User: The target is a type II toxin-antitoxin system PemK/MazF family toxin from Acidimicrobiia.

Target sequence: MRAGDVVRIDFGVPIGSEPGFVRPAVVVTADLVLEARPRTIHVVPITSNTRRRLPTEVPVSAAALDRPSAAQCHLCTVVRIQRVEEGDFGEIGAAALAEVRSLLGDLLDIG

Starting minibinder sequence: SRDEKILKAVKEGGEIAKKSGSMKVFGKFGLIVDIIILSVPDLKVKKELVKVFMEAEEEVERKQDQ

Predicted complex (target, then binder):
């Protein structure tokens, strides 16, 4: 797992016959932190609803994303690593990751 | 130095996060630390920041598991 990887996150799987809610997201945790094997990671959810593009959304593409997609930086959240679905879903690439990280810094007013 | 001031501030933030026992408080703190790690050039300082992150995470997790 590296920063910029697309992952699928299990956000509150229903018990029993209810449909589950698994969403794509981009990993934004620093690689140096990931190498230390953390119990939690920071992710930015990805949406295919790009018609109402917000200024806090970054266009992204990856192998597992079959539609135009955007990273919703304002919804950045921490999740336990156990919520990450196994698999290879590609990555958004260095330029998109840098743009996501720049927006996250702006939202936190760091500087 | 500037790096020393940054590390001191992050260590103080880590103590606040640990005392809170809150994953929400840790989540915001941890994201700030992630961004700082990327901006600091000195690898030794980066590693100290990672240590602060990991210790805060561990303590918050421990408090939630009680």
């Amino acid at each position: 797992m590296r920063a910029g990887d697309v992952v699928r996150i299990d956000f509150g799987v229903p018990i029993g016959s209810e449909p589950g809610f698994v969403r794509p997201a981009v990993v934004v945790t620093a690689d140096l932190v990931l190498e230390a094997r953390p119990r939690t990671i920071h992710v930015v959810p990805i949406t295919s609803n790009t018609r109402r593009r917000l200024p806090t959304e970054v266009p992204v593409s990856a192998a597992a994303l079959d539609r135009p997609s955007a990273a919703q930086c304002h919804l950045c959240t921490v999740v336990r690593i156990q919520r990450v679905e196994e698999g290879d879903f590609g990555e958004i690439g260095a330029a998109a990751l840098a743009e996501v990280r720049s927006l996250l810094g702006d939202l936190l007013d760091i500087g | 130095s500037r790096d020393e001031k940054i590390l001191k501030a992050v260590k103080e933030g880590g103590e606040i996060a640990k005392k809170s026992g809150s994953m929400k408080v840790f989540g915001k703190f941890g994201l700030i630390v992630d961004i700082i790690i990327l901006s600091v050039p000195d690898l030794k300082v980066k590693k100290e920041l990672v240590k602060v992150f990991m210790e805060a995470e561990e303590e918050v997790e421990r408090k939630q598991d009680q």

All structures and binding changes here come from a model's predictions of the interface, not from measurements.

What does D34Y do to the binder?

Reply: Predicted affinity decreases. D34, on the binder's second helix, rests against target T29. Tyrosine also reaches target V28, A30, V33 and H42, and hydrogen bonds to T29 and H42, but binder L31 loses its packing against H42. The ring may gain its contacts by crowding a useful neighbor. The starting design remains the parent.

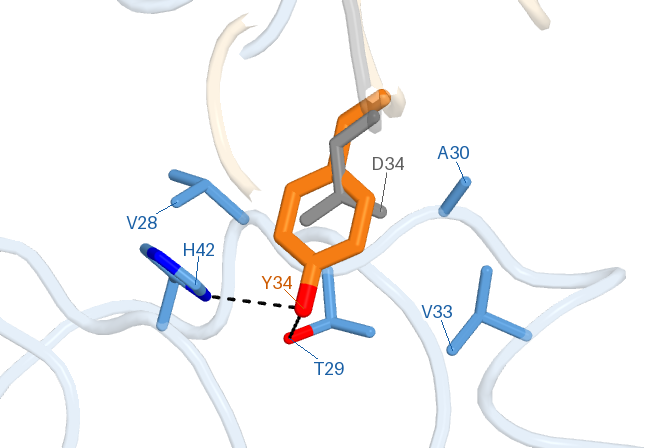
D34Y beside target V28, T29, A30, V33 and H42, with the old side chain gray, the new one orange and target residues blue. Here and below, any dashes link polar atoms that lie close in one sampled model; the description keeps to bonds found in a majority of the models.

User: What about F26L with L38F?

Reply: This mutant ranks lower, so the parent stays. On the second helix, F26 grazes target T40, while leucine there has no lasting contact. Binder L38 meets target A30 and R101, and phenylalanine keeps only R101. Other contacts shift too: binder I35 and I37 gain target G105 and A30, while binder M23 and I32 lose target V78 and L108. The helix may sit less comfortably, though either mutation could be responsible.

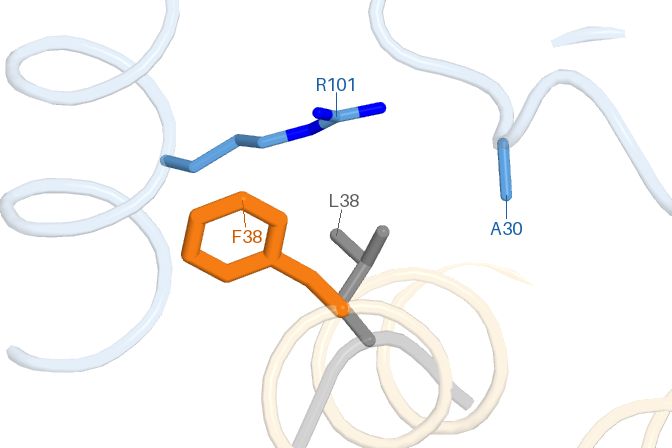
L38F near target A30 and R101.

User: How do F26V and E57L fare together?

Reply: They bring a large predicted loss, and the binder can no longer be placed reliably. In the parent, E57 on the third helix lies against target P38, R39 and T40, with hydrogen bonds to the backbone of R39 and T40 and to the T40 side chain. Leucine's side chain cannot form these bonds. That seems a likelier cause than changing binder F26, which only brushes target T40, but the mutations are not separated.

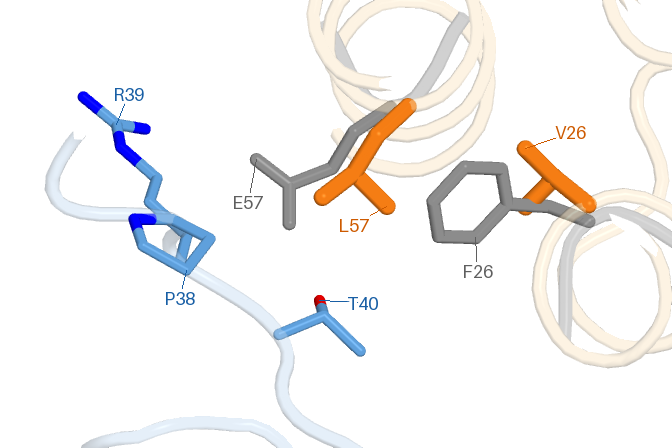
E57L and F26V with target P38, R39 and T40.

User: And M23D with E57V?

Reply: Predicted affinity decreases sharply, and the mutant's position on the target is uncertain. Valine cannot supply the hydrogen bonds of binder E57. Meanwhile M23, on the second helix, normally leans on target T40 and V78, and aspartate would put a short, charged side chain beside that valine. Both changes could hurt.

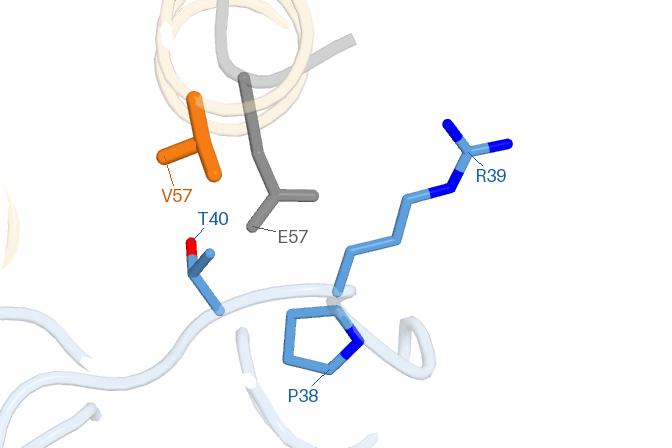
E57V beside target P38, R39 and T40.

User: What happens with L38V alone?

Reply: It is predicted to strengthen binding, and this mutant becomes the parent. Valine keeps the contact with target R101 and gives up A30. Binder I37 now meets target A30 instead, and binder K28 reaches target L108. A smaller hydrophobic side chain here may let the second helix settle better along its length.

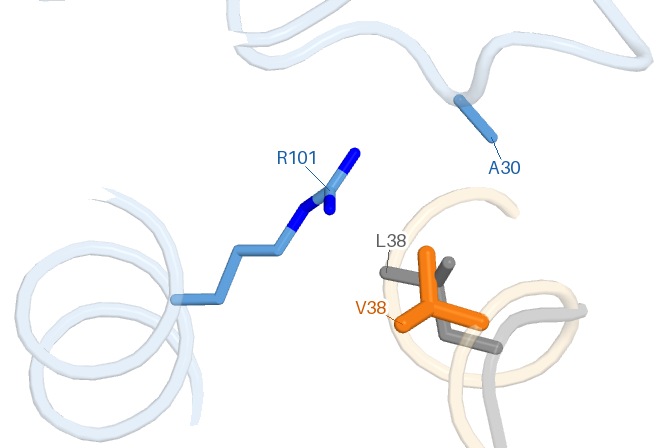
L38V with target A30 and R101.

User: What do F26Q and L31G do?

Reply: The mutant ranks far lower, with no dependable bound arrangement. Binder L31, on the second helix, nestles among target H42, C76, L104 and L108, and its backbone hydrogen bonds to H42. Glycine would leave that largely nonpolar site empty and also tends to loosen helices. This probably matters more than replacing the peripheral F26, although the pair cannot prove it.

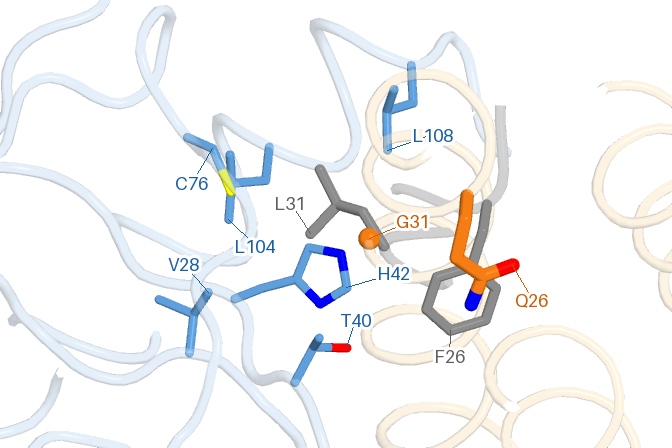
L31G and F26Q with target V28, T40, H42, C76, L104 and L108.

User: How about F53V with E57W?

Reply: These are predicted to weaken binding greatly, and again the binder has no reliable placement. In the parent, F53 on the third helix covers target V33 and H42, which valine may be too short to do. Tryptophan replaces the carboxylate that bonds to target R39 and T40 with a bulky ring. Replacing E57 has now accompanied a large loss with leucine, valine and tryptophan, which suggests that its bonds matter, though each mutant carries another change.

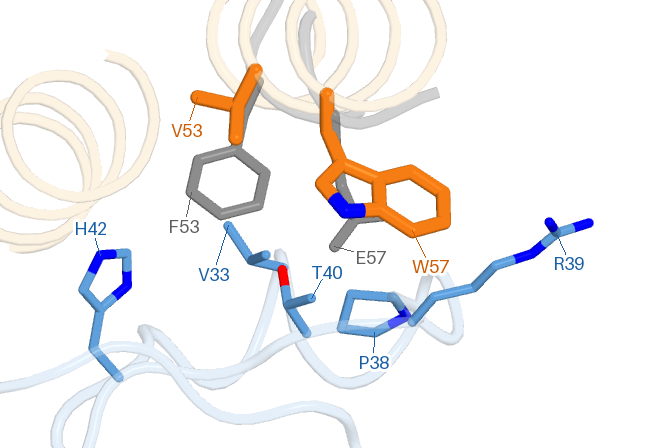
E57W and F53V with target V33, P38, R39, T40 and H42.

User: What comes of I35L with V45L?

Reply: The result is a large predicted gain, and both mutations enter the parent. On the second helix, I35 contacts target L104 and I110, and leucine keeps these while adding R101. Binder position 45, on the third helix, has no persistent target contact as either valine or leucine. Leucine favors helices more than these beta-branched residues do, so the benefit could come through the binder's own fold as well as the interface. This mutant cannot divide the credit.

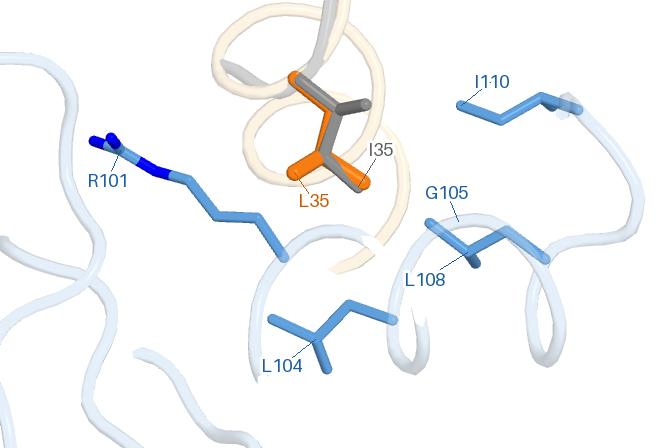
I35L among target R101, L104, G105, L108 and I110.

User: And G30S with V38M?

Reply: Predicted affinity decreases steeply, so neither is kept. Binder G30, on the second helix, just skims target H42, and serine hydrogen bonds to it. Methionine at binder position 38 adds target A30 to the R101 contact. However, binder K28 and I32 lose target L108, and binder L31 lets go of target L104. The added bulk may lift the helix from this hydrophobic patch, costing more than the new contacts return.

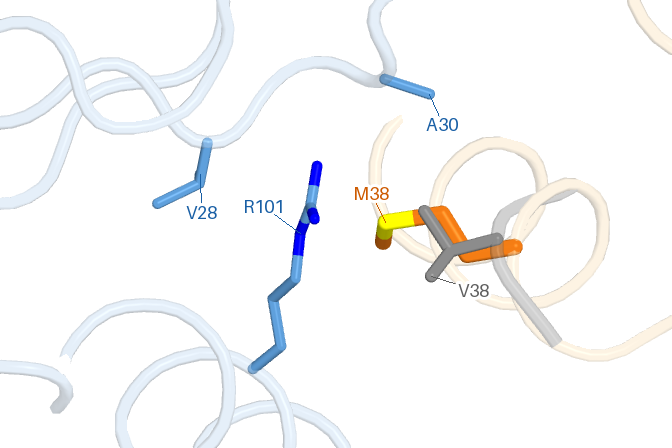
V38M near target V28, A30 and R101.

User: What does D34N do?

Reply: Predicted affinity increases, and N34 joins the parent. Before the change, D34 rests on target T29 and hydrogen bonds to the A30 backbone and to H42. Asparagine keeps the T29 and A30 interactions without the H42 bond, while binder V38 gains contact with target A30. A neutral amide may be easier to bury here than a charge. Taken with the tyrosine result, this points to a compact, uncharged polar side chain.

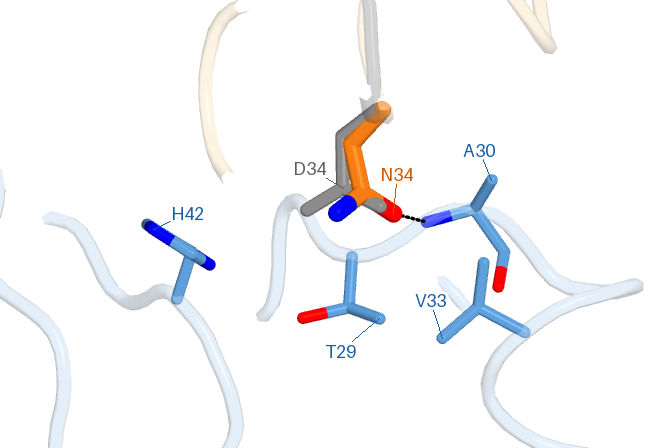
D34N beside target T29, A30, V33 and H42.

User: How does G30L with K46I compare?

Reply: It ranks far lower and is not carried forward. Leucine at binder position 30 only brushes target T40 and H42. K46, on the third helix, lies along target L32, which isoleucine scarcely reaches. Binder N34 gains contacts with target V28 and A30, but binder M23 loses target V78. Since both G30 replacements accompany large predicted losses, there may be little room for a side chain there, though neither is tested alone.

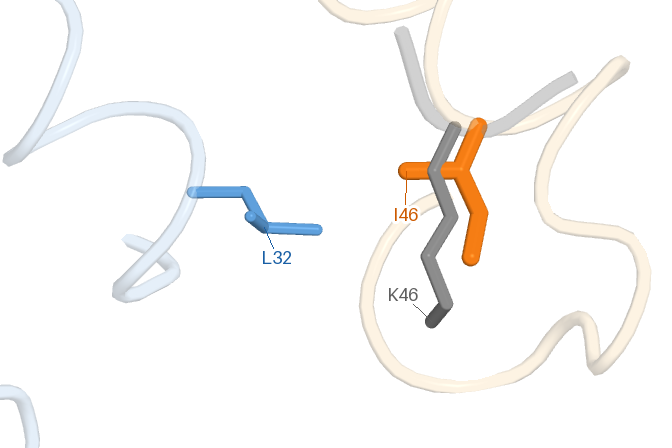
K46I next to target L32.

User: What if L35I puts isoleucine back?

Reply: Predicted affinity is about the same, and the parent keeps L35. Isoleucine still meets target L104 and I110 but drops R101, so that contact seems dispensable. This hints that V45L contributes much of the earlier gain, although the parent has since acquired N34. Target contacts do not explain such an effect from position 45.

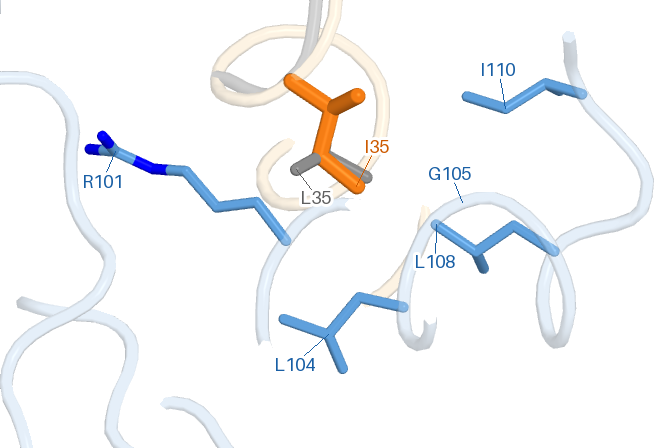
L35I among target R101, L104, G105, L108 and I110.

User: What about I16F with V50L?

Reply: The mutant ranks about level with the parent, which stays. Position 16, on the binder's first helix, has no regular contact with the target in either form. V50, on the third helix, touches target L32 and V33, and leucine extends to A36, while binder I37 picks up target L32. The extra hydrophobic contact brings no evident benefit, perhaps because valine already covers this patch adequately.

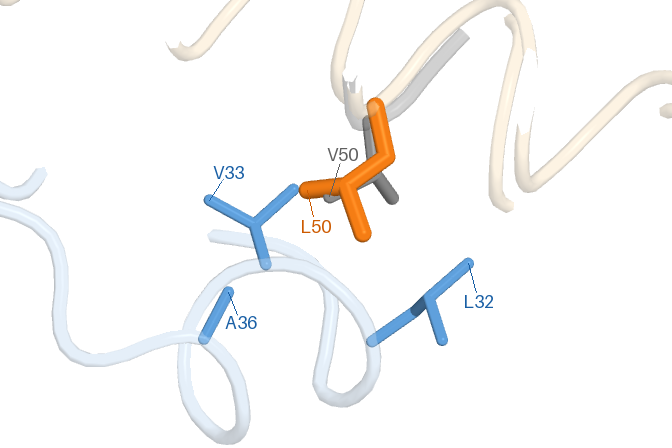
V50L with target L32, V33 and A36.

User: And K28F with K47Y?

Reply: There is no clear predicted gain or loss, and neither is kept. Phenylalanine at binder position 28 lies against target L108 just as lysine does, so the lysine's hydrocarbon stem may suffice. On the third helix, tyrosine turns the glancing contact of K47 with target L32 into a fuller one, without improving the pair's rank.

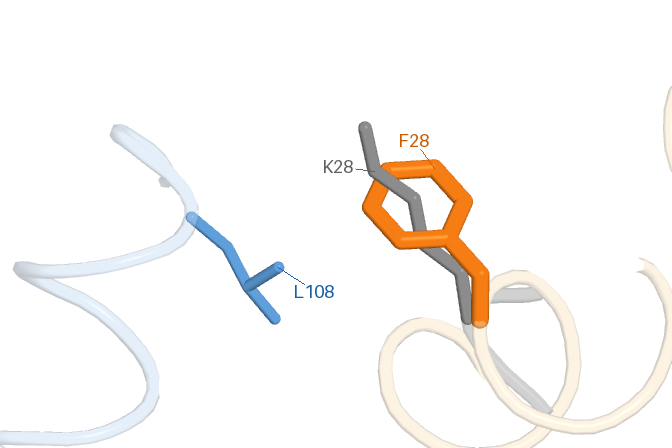
K28F beside target L108.

User: What is the effect of D65N?

Reply: Predicted binding is essentially unchanged, so D65 stays. This residue, at the end of the binder's third helix, forms a salt bridge with target R80, whereas asparagine makes no sustained contact. Binder E61 also pairs with R80, which may make the D65 bridge redundant.

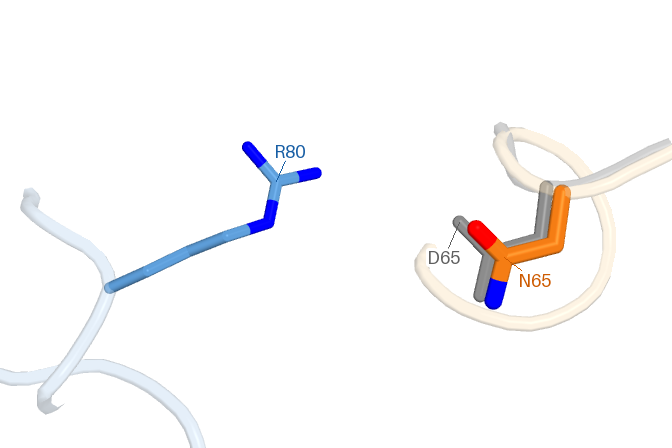
D65N near target R80.

User: How does I37V fare?

Reply: It ranks about the same, and the parent retains I37. Both side chains reach target A30 from the second helix, so isoleucine's extra carbon appears to add little.

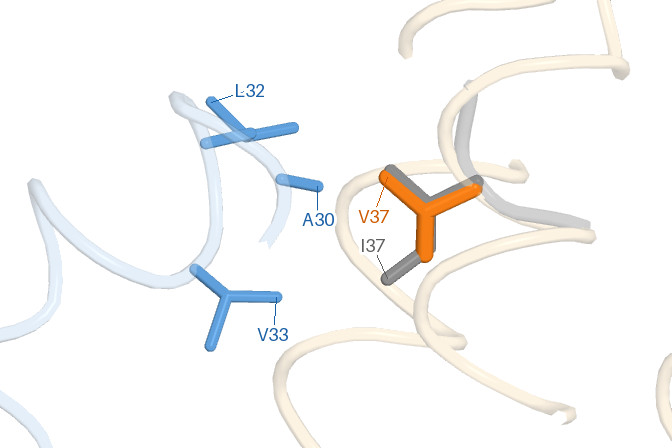
I37V with target A30, L32 and V33.

User: What do M23Q and E61I do together?

Reply: Predicted affinity holds about steady, leaving the parent in place. Glutamine preserves the contact of binder M23 with target V78 and adds a hydrogen bond to its backbone. On the third helix, isoleucine trades the salt bridge between E61 and target R80 for nonpolar contact with target R39 and R80. Each change may be neutral, or their effects may cancel.

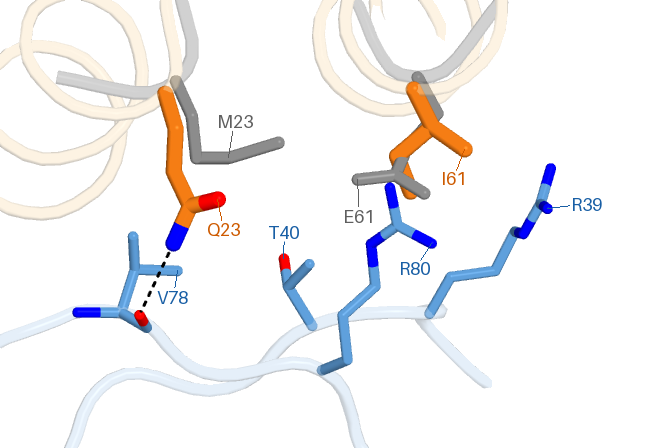
E61I and M23Q with target R39, T40, V78 and R80.

User: Which design ranks highest overall?

Reply: The parent carrying D34N, I35L, L38V and V45L, which ranks far above the start and has a confidently predicted interface.

Its sequence: SRDEKILKAVKEGGEIAKKSGSMKVFGKFGLIVNLIIVSVPDLKLKKELVKVFMEAEEEVERKQDQ

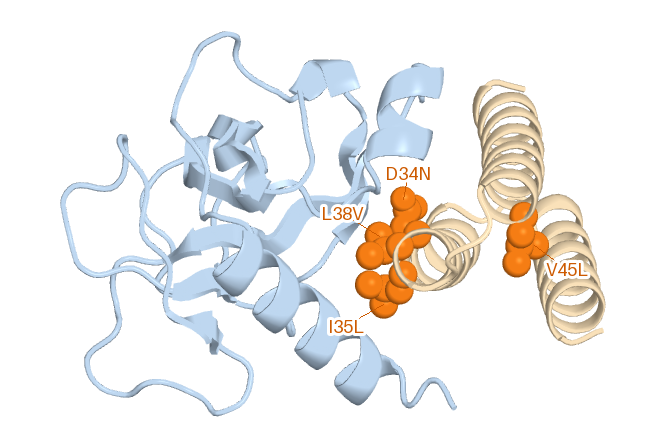
The whole final complex, with the target pale blue, the binder pale orange and side chains that differ from the start as orange spheres.

User: What does this target want from a binder?

Reply: The predictions favor a close-fitting second helix that lays hydrophobic side chains at binder positions 31, 32 and 35 over target L104, L108 and I110, with backbone hydrogen bonds from binder G27 and L31 to target H42. Leucine or isoleucine serves at 35. Nearby, they favor neutral asparagine at 34, a small hydrophobic residue such as valine at 38, and probably glycine at 30.

On the third helix, they favor E57 bonded to the target at R39 and T40, while binder V50, F53 and M54 cover target L32, V33, A36 and P38. Binder L45 may help indirectly. The evidence for G30, L31, L45, F53 and E57 comes from paired mutations, so their individual importance is inferred. Binder positions 28, 37, 47, 50 and 65 appear more tolerant.

The predictions argue against stripping the side chain from position 31, making 57 hydrophobic, or adding bulk at 30, 34 or 38, where new contacts can come at the expense of existing packing.